# Substitutions in a nanobody directed at an iron-only hydrogenase system regulator

Target sequence: MSQAAIISVILKNPQESQSAFNAIVSEYHSTIQGRMGIPYKKGTIALISLIIVAQIDTINEFVGKVRNIENVVVNANIAEDNIN

Starting nanobody sequence: QVQLQESGGGLVMTGGSLRLSCAVSGRIDDRLGVAWFRQAPGKEREFVSGMSWSSGTTYSADSVKDRFTISRDKTKNTVYLQMNSLKPEDTAVYYCAATLFASNPGSFHPFFIDYWGQGTQVTVSS

The two are predicted to dock like this:
């Protein structure tokens, strides 16, 4: 059963972490509906929002991989409705 | 899995023109964005111009916006950079770049580039 999630991501040191983060995004490309991001404080921080539609296990796997990156904050809000 | 291959670089005189091409292959969908960056010796890679694959919306750095034009040919899966009125300060390696999710000008910040080409040298001489 697929669910939708809004995922917020903060890269506190994007110079070091953006490659790893982008690689994970590319791995989950088929389930990600959109990514919006901006550099903040002249690029010392990156603020990112993602929308993912996938099985809950897949969403949790993505969030777990992102959370394992050093200096990253990630939060997920799961929508209550099923999405087909 | 997007692959990018640049071509069209070379030596050109000040005031001249050059057109760069970027062949895009692999998975291309409506959300793809393609951009040109450049890197002069001893400097950081900088954004030149980018565009949304589907909408054709373009964004250009202020330093080049009245001289350089980005375009694409969907039938050839190719993005172009037309460079006019070239100056010695335009000398750099030019890179084609792709972001999987082009949604706003921030999508073309290097932090959100997913794939890079190998680069093509442009040299502008006096």
């Amino acid at each position: 059963m697929s669910q939708a999630a809004i995922i917020s991501v903060i890269l506190k040191n994007p110079q070091e972490s953006q490659s790893a983060f982008n690689a994970i995004v590319s791995e989950y490309h088929s389930t990600i509906q959109g990514r919006m991001g901006i550099p903040y404080k002249k690029g010392t921080i990156a603020l990112i929002s993602l929308i993912i539609v996938a099985q809950i296990d897949t969403i949790n796997e993505f969030v777990g991989k992102v959370r394992n990156i050093e200096n990253v904050v990630v939060n997920a809000n799961i929508a209550e409705d099923n999405i087909n | 899995q997007v692959q990018l291959q640049e071509s069209g670089g070379g030596l050109v005189m000040t005031g001249g023109s050059l057109r760069l091409s970027c062949a895009v292959s692999g998975r291309i969908d409506d959300r793809l964005g393609v951009a040109w960056f450049r890197q002069a010796p001893g400097k950081e890679r900088e954004f030149v111009s980018g565009m949304s694959w589907s909408s054709g919306t373009t964004y250009s750095a202020d330093s080049v916006k009245d001289r350089f034009t980005i375009s694409r040919d969907k039938t050839k899966n190719t993005v172009y950079l037309q460079m006019n009125s070239l100056k010695p300060e335009d000398t750099a390696v030019y890179y084609c770049a792709a972001t999987l999710f082009a949604s706003n000008p921030g999508s073309f910040h290097p932090f959100f580039i997913d794939y890079w080409g190998q680069g093509t040298q442009v040299t502008v001489s006096s």

The target was an iron-only hydrogenase system regulator from an unclassified Anaerotignum, and the binder was a 126-residue nanobody (VHH). The site on the target combined helical residues (P14, Q15, Q18, N22, V25, S26 and H29), strand residues (Q33 to P39, A46 and I48) and the loop residues I32 and G43. The starting nanobody approached it mainly through CDR3, with some help from CDR1. Both chains are numbered sequentially, without an antibody numbering scheme.

All structures and binding effects described here were computed rather than measured. Each mutant was made from, and compared with, the best design so far, termed the parent sequence.

## R27N+F111Y

The central finding for R27N+F111Y was that it strengthened the predicted interaction with the target. In CDR3, F111 had rested against target P14, P39 and G43, with a backbone hydrogen bond to target N22. Tyrosine kept these contacts, reached target Q15 and Q18, and formed a hydrogen bond to the G43 backbone, presumably through its hydroxyl. In CDR1, asparagine gave up most of the contact R27 had made with target H29. The tyrosine was the likelier source of the gain, although neither substitution was tested alone. Both were carried forward.

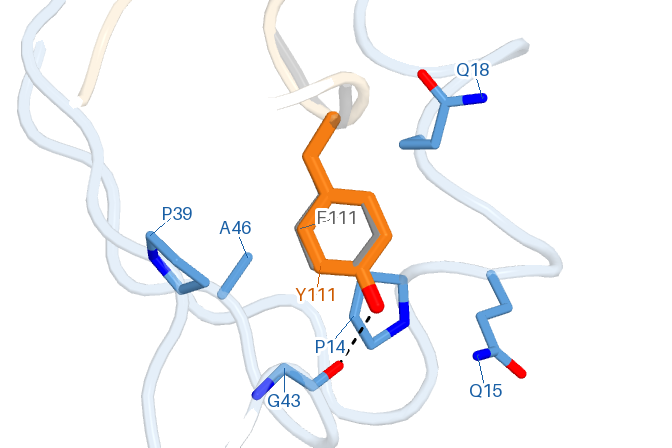
F111Y beside target P14, Q15, Q18, P39 and G43, with the old side chain in gray, the new one in orange and target residues in blue. Only one of the repeated predictions is pictured each time, with dashes for its possible hydrogen bonds; the text counts only contacts that most of the models share.

## L100I+F101L

Following L100I+F101L, the complex showed severely impaired predicted binding. In the parent's CDR3, L100 lay against target S26 and H29, while F101 covered target H29 and I32 to R35. The mutant could not be placed reliably on the target, so its contacts were unknown. Moving a branch point and removing a ring at adjacent positions may have spoiled the fit around H29. The parent sequence was retained.

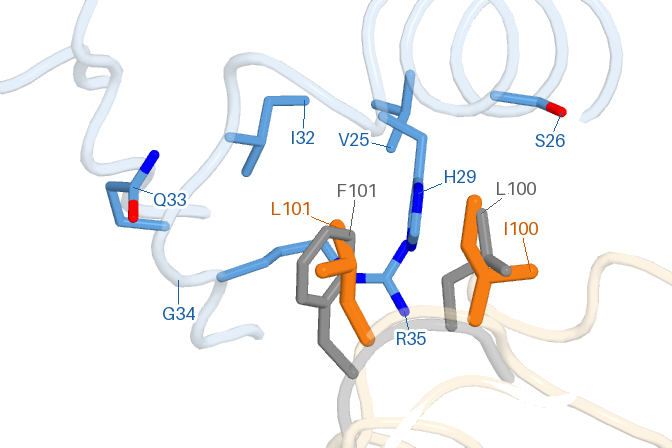
L100I and F101L near target S26, H29 and I32 to R35.

## N27R+Y111D

With N27R+Y111D present, the binder's hold was predicted to loosen greatly, and the pair was discarded. No dependable bound structure emerged. Because arginine at binder position 27 had been accommodated in the starting design, suspicion fell on Y111D. It put a short, charged side chain where a ring had met target P14, P39 and G43, none of which could neutralize a carboxylate.

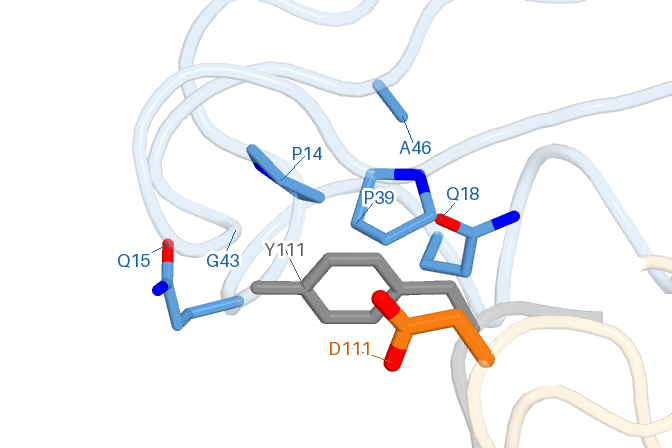
Y111D among target P14, Q15, Q18, P39 and G43.

## G106Q

With G106Q in place, the target was expected to be held much more tightly. This CDR3 glycine had only grazed target G37, whereas glutamine settled against target I38. The methylene groups of glutamine can cover a nonpolar neighbour while leaving the amide exposed to water, which may explain the benefit. The gain came despite binder Y111 losing contact with target Q18, and G106Q joined the parent sequence.

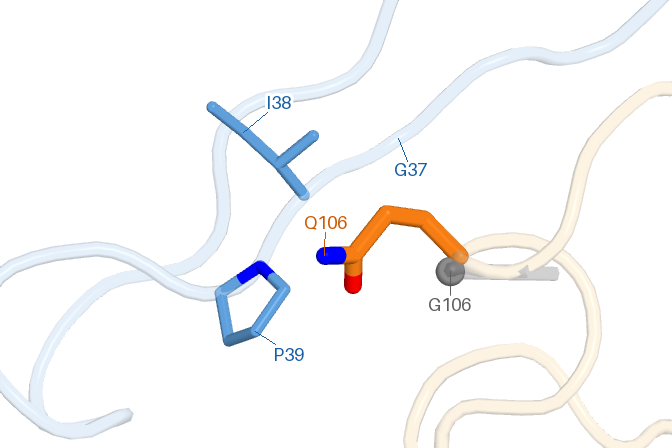
G106Q alongside target G37, I38 and P39.

## F101W+I113T

What F101W+I113T did to computed binding, relative to the parent sequence, was reduce it sharply. Tryptophan met the same target residues as phenylalanine (V25, H29, I32, G34 and R35), and CDR3 position 113 kept its backbone hydrogen bond to target N22. In CDR1, however, D29 and R31 lost their hydrogen bonds to target H29, and R31 lost another to the target I32 backbone. The larger indole may have displaced that loop, though a cost from threonine could not be excluded. Neither substitution was kept.

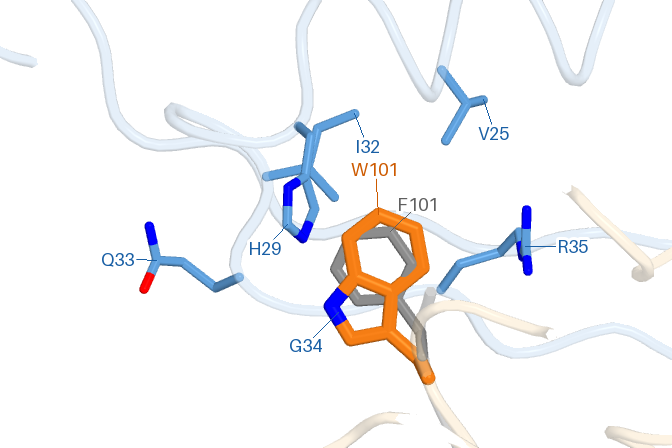
F101W with target V25, H29 and I32 to R35.

## D30N+A102L

Carrying D30N+A102L, the nanobody was predicted to be a stronger binder than the parent sequence. Neither position 30 in CDR1 nor position 102 in CDR3 touched the target consistently, before or after. Elsewhere, binder S103 gained a hydrogen bond to the backbone of target R35, and binder F112 reached target A46. This suggested an indirect effect on loop conformation that could not be assigned to either substitution. Both entered the parent sequence.

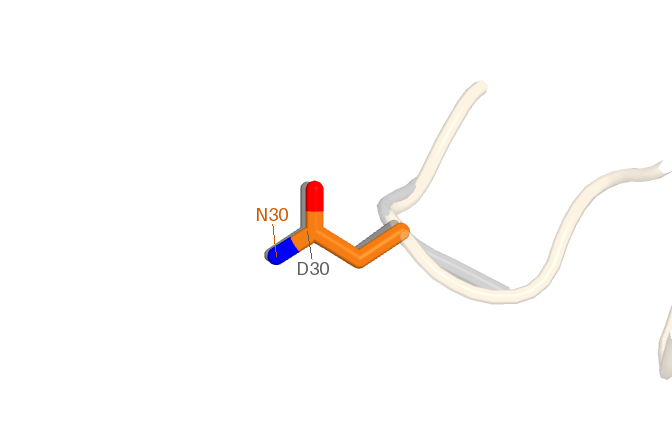
D30N, with no target residue near enough to be drawn.

## Q106Y+Y111T

The main point about Q106Y+Y111T was that it greatly weakened the modelled interaction. Tyrosine at binder position 106 lay against target I38 and P39, as glutamine by now did. T111 made backbone hydrogen bonds to target Q18 and N22 and still touched Q18, but lost target P14, Q15, P39 and G43. Threonine's short reach was therefore the more evident explanation. The parent sequence stood.

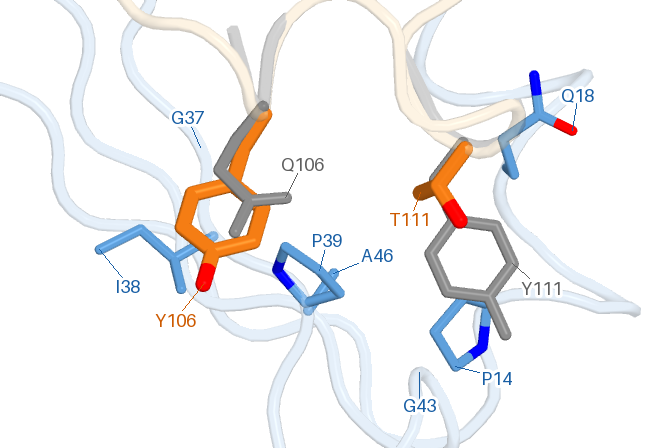
Q106Y and Y111T near target P14, Q18, I38, P39 and G43.

## Q106W+F112L

After Q106W+F112L, predicted binding was heavily impaired, and the mutant was set aside. Tryptophan preserved the contacts with target I38 and P39. In CDR3, F112 had covered target G37, I38, A46 and I48; leucine kept the backbone hydrogen bond to target R35 and leaned on that residue, but no longer reached I38 or A46. Binder Y111 also lost target P39. Leucine probably covered the strands less fully than a flat ring, although the bulky tryptophan may have contributed.

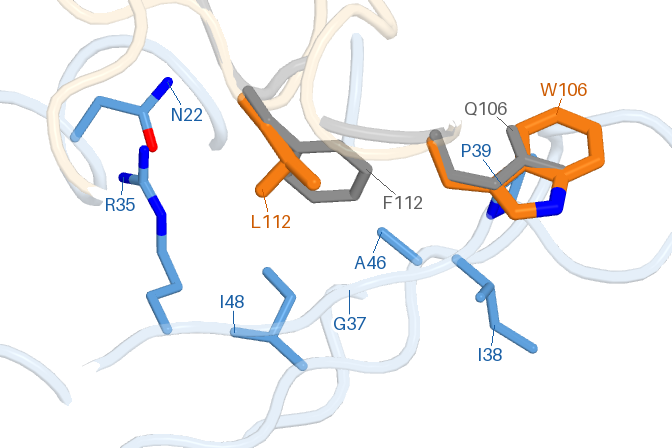
Q106W and F112L with target R35, G37, I38, P39, A46 and I48.

## F101L+I113A

When F101L+I113A was present, the computed hold on the target loosened markedly. Leucine retained target H29 and I32 but gave up V25, Q33, G34 and R35, while A113 kept the backbone hydrogen bond to target N22. Binder R31 lost hydrogen bonds to target H29 and I32, and binder T99 lost its bond to target R35. New contacts from binder L100 and N104 to the target's R35–G37 stretch evidently did not compensate. The pair was not carried forward.

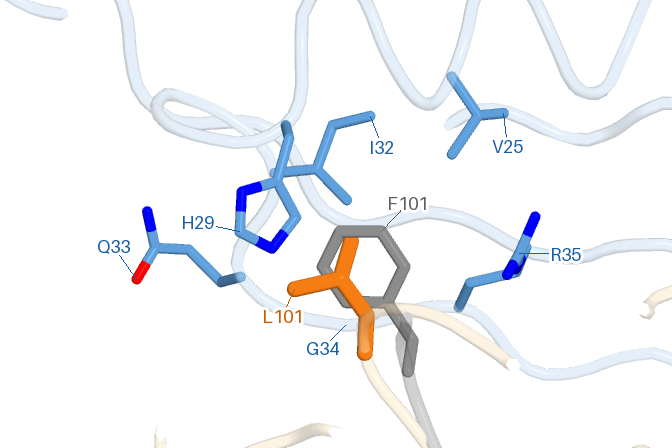
F101L beside target V25, H29 and I32 to R35.

## S103R+I113V

Were S103R+I113V adopted, the target would be expected to be held far more weakly, so the parent sequence was kept. In CDR3, S103 had hydrogen-bonded to the backbone of target R35, a residue that arginine merely brushed. A long cationic side chain may have been ill suited to a spot beside another arginine. V113 preserved the backbone bond to target N22, but binder Q106, Y111 and F112 lost contact with target I38, Q15 and A46, respectively. Either substitution could have shifted the loop.

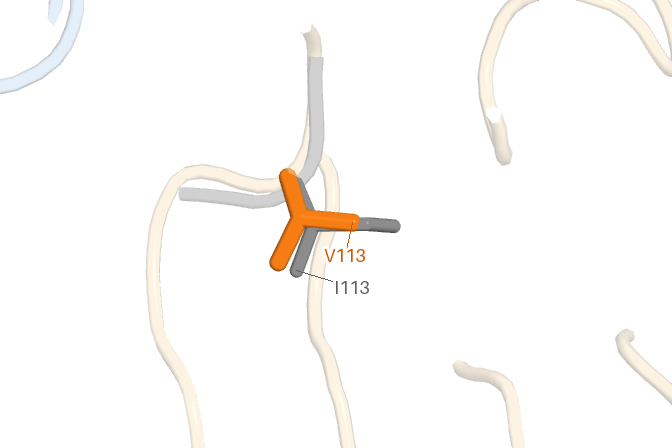
I113V, with no target residue within drawing distance.

## D29N+Y111G

The effect of D29N+Y111G was to reduce predicted binding far below that of the parent sequence. Binder D29 had hydrogen-bonded to target H29, and Y111 had bridged the target's P14, Q15 and Q18 to P39 and G43. The mutant's position on the target was uncertain. Glycine removed the entire side chain and probably made CDR3 more flexible, but the share due to D29N was unknown. Both were dropped.

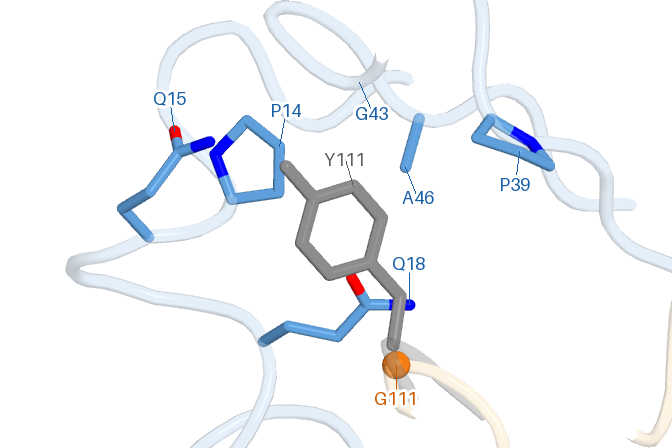
Y111G with target P14, Q15, Q18, P39 and G43.

## F101L

Bearing F101L alone, the nanobody was modelled as a much weaker binder than the parent sequence. Leucine touched only target I32 and R35, losing V25, H29, Q33 and G34. Binder Y111 and F112 also lost target Q15 and A46, respectively. This single substitution indicated that hydrophobicity was not enough at position 101, and that the breadth of the phenyl ring probably served to span helix and strand. F101 was retained.

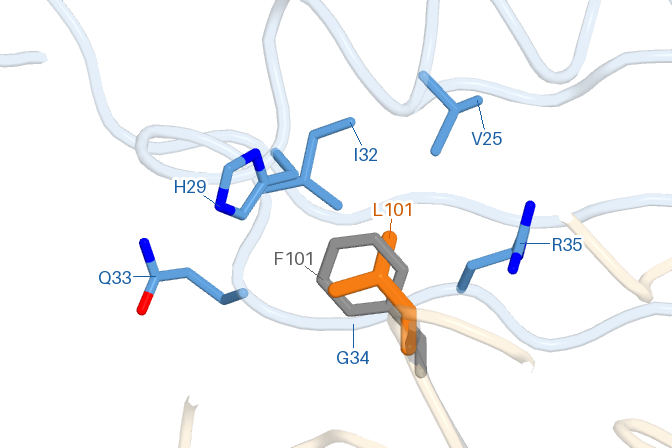
F101L facing target V25, H29, I32, Q33, G34 and R35.

## P110E+Y111A

The key result for P110E+Y111A was a greatly weakened predicted interaction. CDR3 position 110 made only marginal contact with target Q18 as either residue. A111 kept the backbone hydrogen bond to target N22 and lost every other contact of the tyrosine. That loss offered a ready explanation, though removing proline may also have relaxed a useful loop constraint. The parent sequence was unchanged.

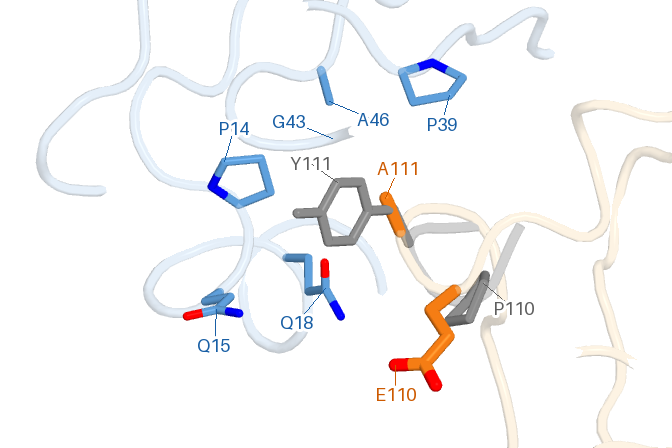
P110E and Y111A near target P14, Q15, Q18, P39 and G43.

## L100V+D114N

Following L100V+D114N, the complex showed much poorer computed binding, and the pair was rejected. Valine touched target H29 but not S26. In CDR3, neutralizing D114 removed its salt bridge with target R35, and asparagine instead hydrogen-bonded to target S26. Binder N104 gained contact with target M36, while binder F101 lost target Q33. Both the lost charge pair and the reduced packing were plausible costs.

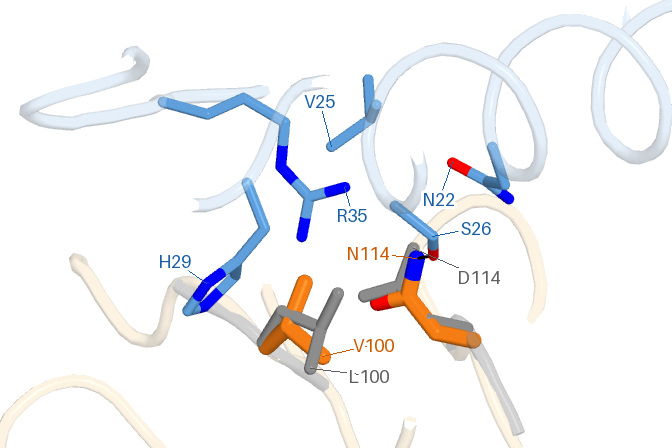
L100V and D114N with target S26, H29 and R35.

## F112Y

With F112Y present, the binder's hold was expected to loosen substantially. Tyrosine kept the backbone bond to target R35 and the contacts with G37, I38 and I48, and added a hydrogen bond to the I38 backbone. However, it lost target A46, and binder Q106 came away from target I38. Accommodating the hydroxyl in this largely nonpolar patch apparently cost more than the new bond returned. F112 stayed.

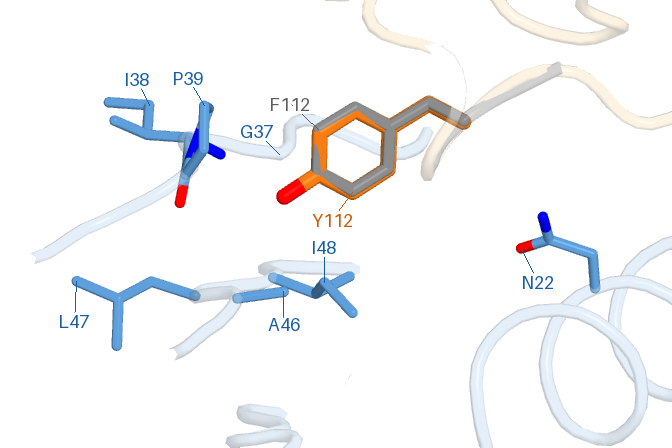
F112Y against target G37, I38, A46 and I48.

## L100V

With L100V alone, the target was predicted to be held much more weakly. The shorter side chain again kept target H29 and lost S26, and binder R31 lost its hydrogen bond to target H29. Leucine's extra reach therefore appeared important, and L100 was kept. Since L100V was so damaging by itself, the earlier double mutant could not establish the value of the D114 salt bridge.

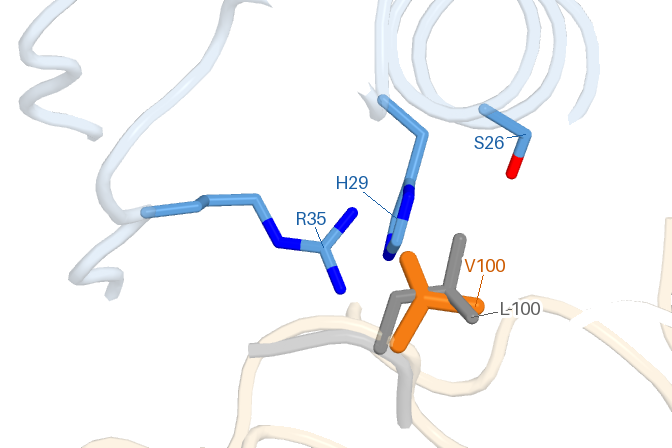
L100V next to target S26, H29 and R35.

## D29L+P110G

What D29L+P110G did to modelled binding was lower it steeply, leaving the parent sequence in place. Leucine could not reproduce the hydrogen bond from binder D29 to target H29 and found no lasting contact. Binder R31 lost its bonds to target H29 and Q33, and binder L100 also lost H29. G110, like proline, only skimmed target Q18. The losses suggested a disrupted polar network around target H29, although added CDR3 flexibility may have mattered too.

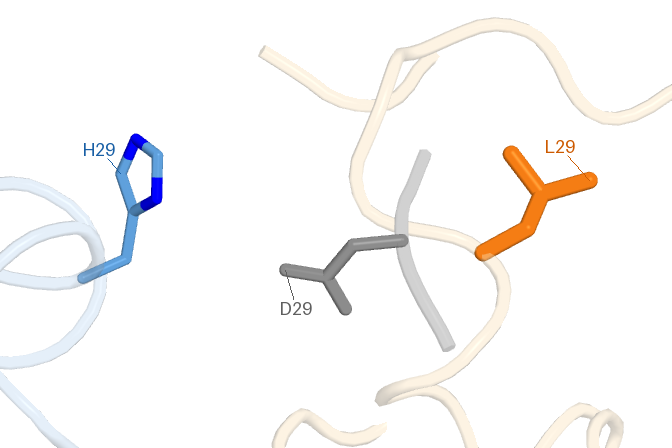
Binder substitution D29L beside target H29.

## L100E+F112V

Carrying L100E+F112V, the nanobody was predicted to bind far more weakly than the parent sequence, and neither change was adopted. No trustworthy arrangement of the complex was obtained. Judging from the parent, glutamate introduced charge where leucine had lain on target S26 and H29, and valine was probably too small to cover target G37, I38, A46 and I48.

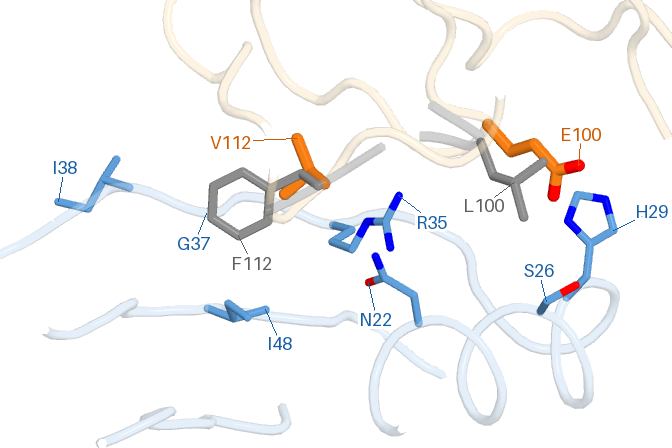
L100E and F112V with target S26, H29, R35, G37, I38 and I48.

## R31Y

The finding for R31Y was that it weakened the predicted interaction. From CDR1, arginine had hydrogen-bonded to target H29 and the backbones of I32 and Q33. Tyrosine made only glancing contact with target Q33, which binder F101 also ceased to touch. A single hydroxyl on a rigid ring presumably could not replace the several donors of a flexible arginine. R31 was retained.

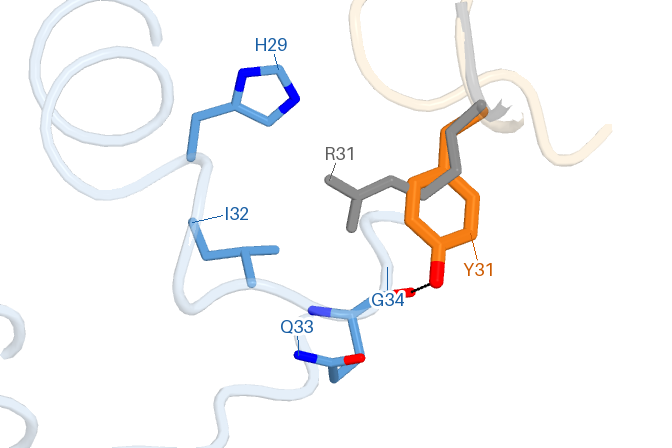
R31Y near target H29, I32, Q33 and G34.

## The R27N+D30N+A102L+G106Q+F111Y design

The best design overall combined these five substitutions and was predicted to bind far better than the starting nanobody, with a confidently modelled interface.

Final nanobody sequence: QVQLQESGGGLVMTGGSLRLSCAVSGNIDNRLGVAWFRQAPGKEREFVSGMSWSSGTTYSADSVKDRFTISRDKTKNTVYLQMNSLKPEDTAVYYCAATLFLSNPQSFHPYFIDYWGQGTQVTVSS

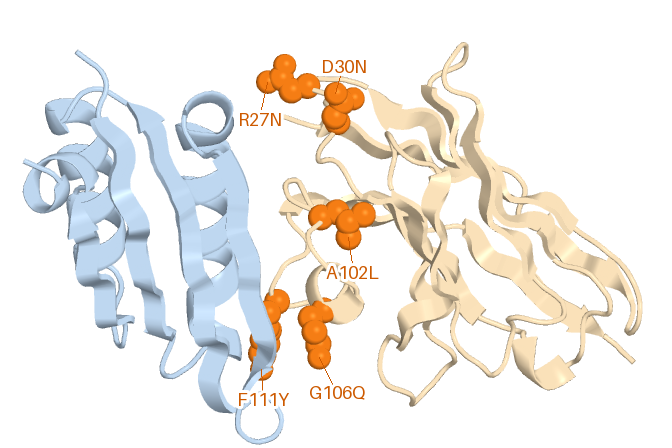
The whole final complex, with the target in pale blue, the binder in pale orange and side chains that differ from the start as orange spheres.

## What the predictions favored at this site

The predictions favored a CDR3 built around three aromatic side chains. Phenylalanine at 101 spanned target V25, H29 and I32 to R35; tyrosine at 111 linked target P14, Q15 and Q18 to P39 and G43; and phenylalanine at 112 covered target G37, I38, A46 and I48. Leucine was preferred to valine at binder position 100, against target S26 and H29, and glutamine to glycine at 106, against target I38. Binder N30 and L102 helped as a pair without steady contact of their own.

Polar residues surrounded this packing. Binder D29 and R31 engaged target H29, with R31 also bonding to the nearby target backbone, while binder T99, S103 and D114 converged on target R35. The backbone at binder positions 111 and 113 bonded to target N22, and binder Y115 to target S26. Among these polar contacts, only those of R31 were probed by a single substitution that removed them, so the case for the others was less direct.

The predictions argued against shrinking the three aromatic residues, shortening L100 or replacing R31 with tyrosine. Mutants that included tryptophan at 101 or an acid at 100 or 111 also fared poorly. An added hydroxyl accompanied a predicted gain at 111, where existing packing survived, but a large loss at 112, where it did not. The favored designs thus extended contact with the target while leaving the aromatic core and its neighbouring hydrogen bonds largely intact.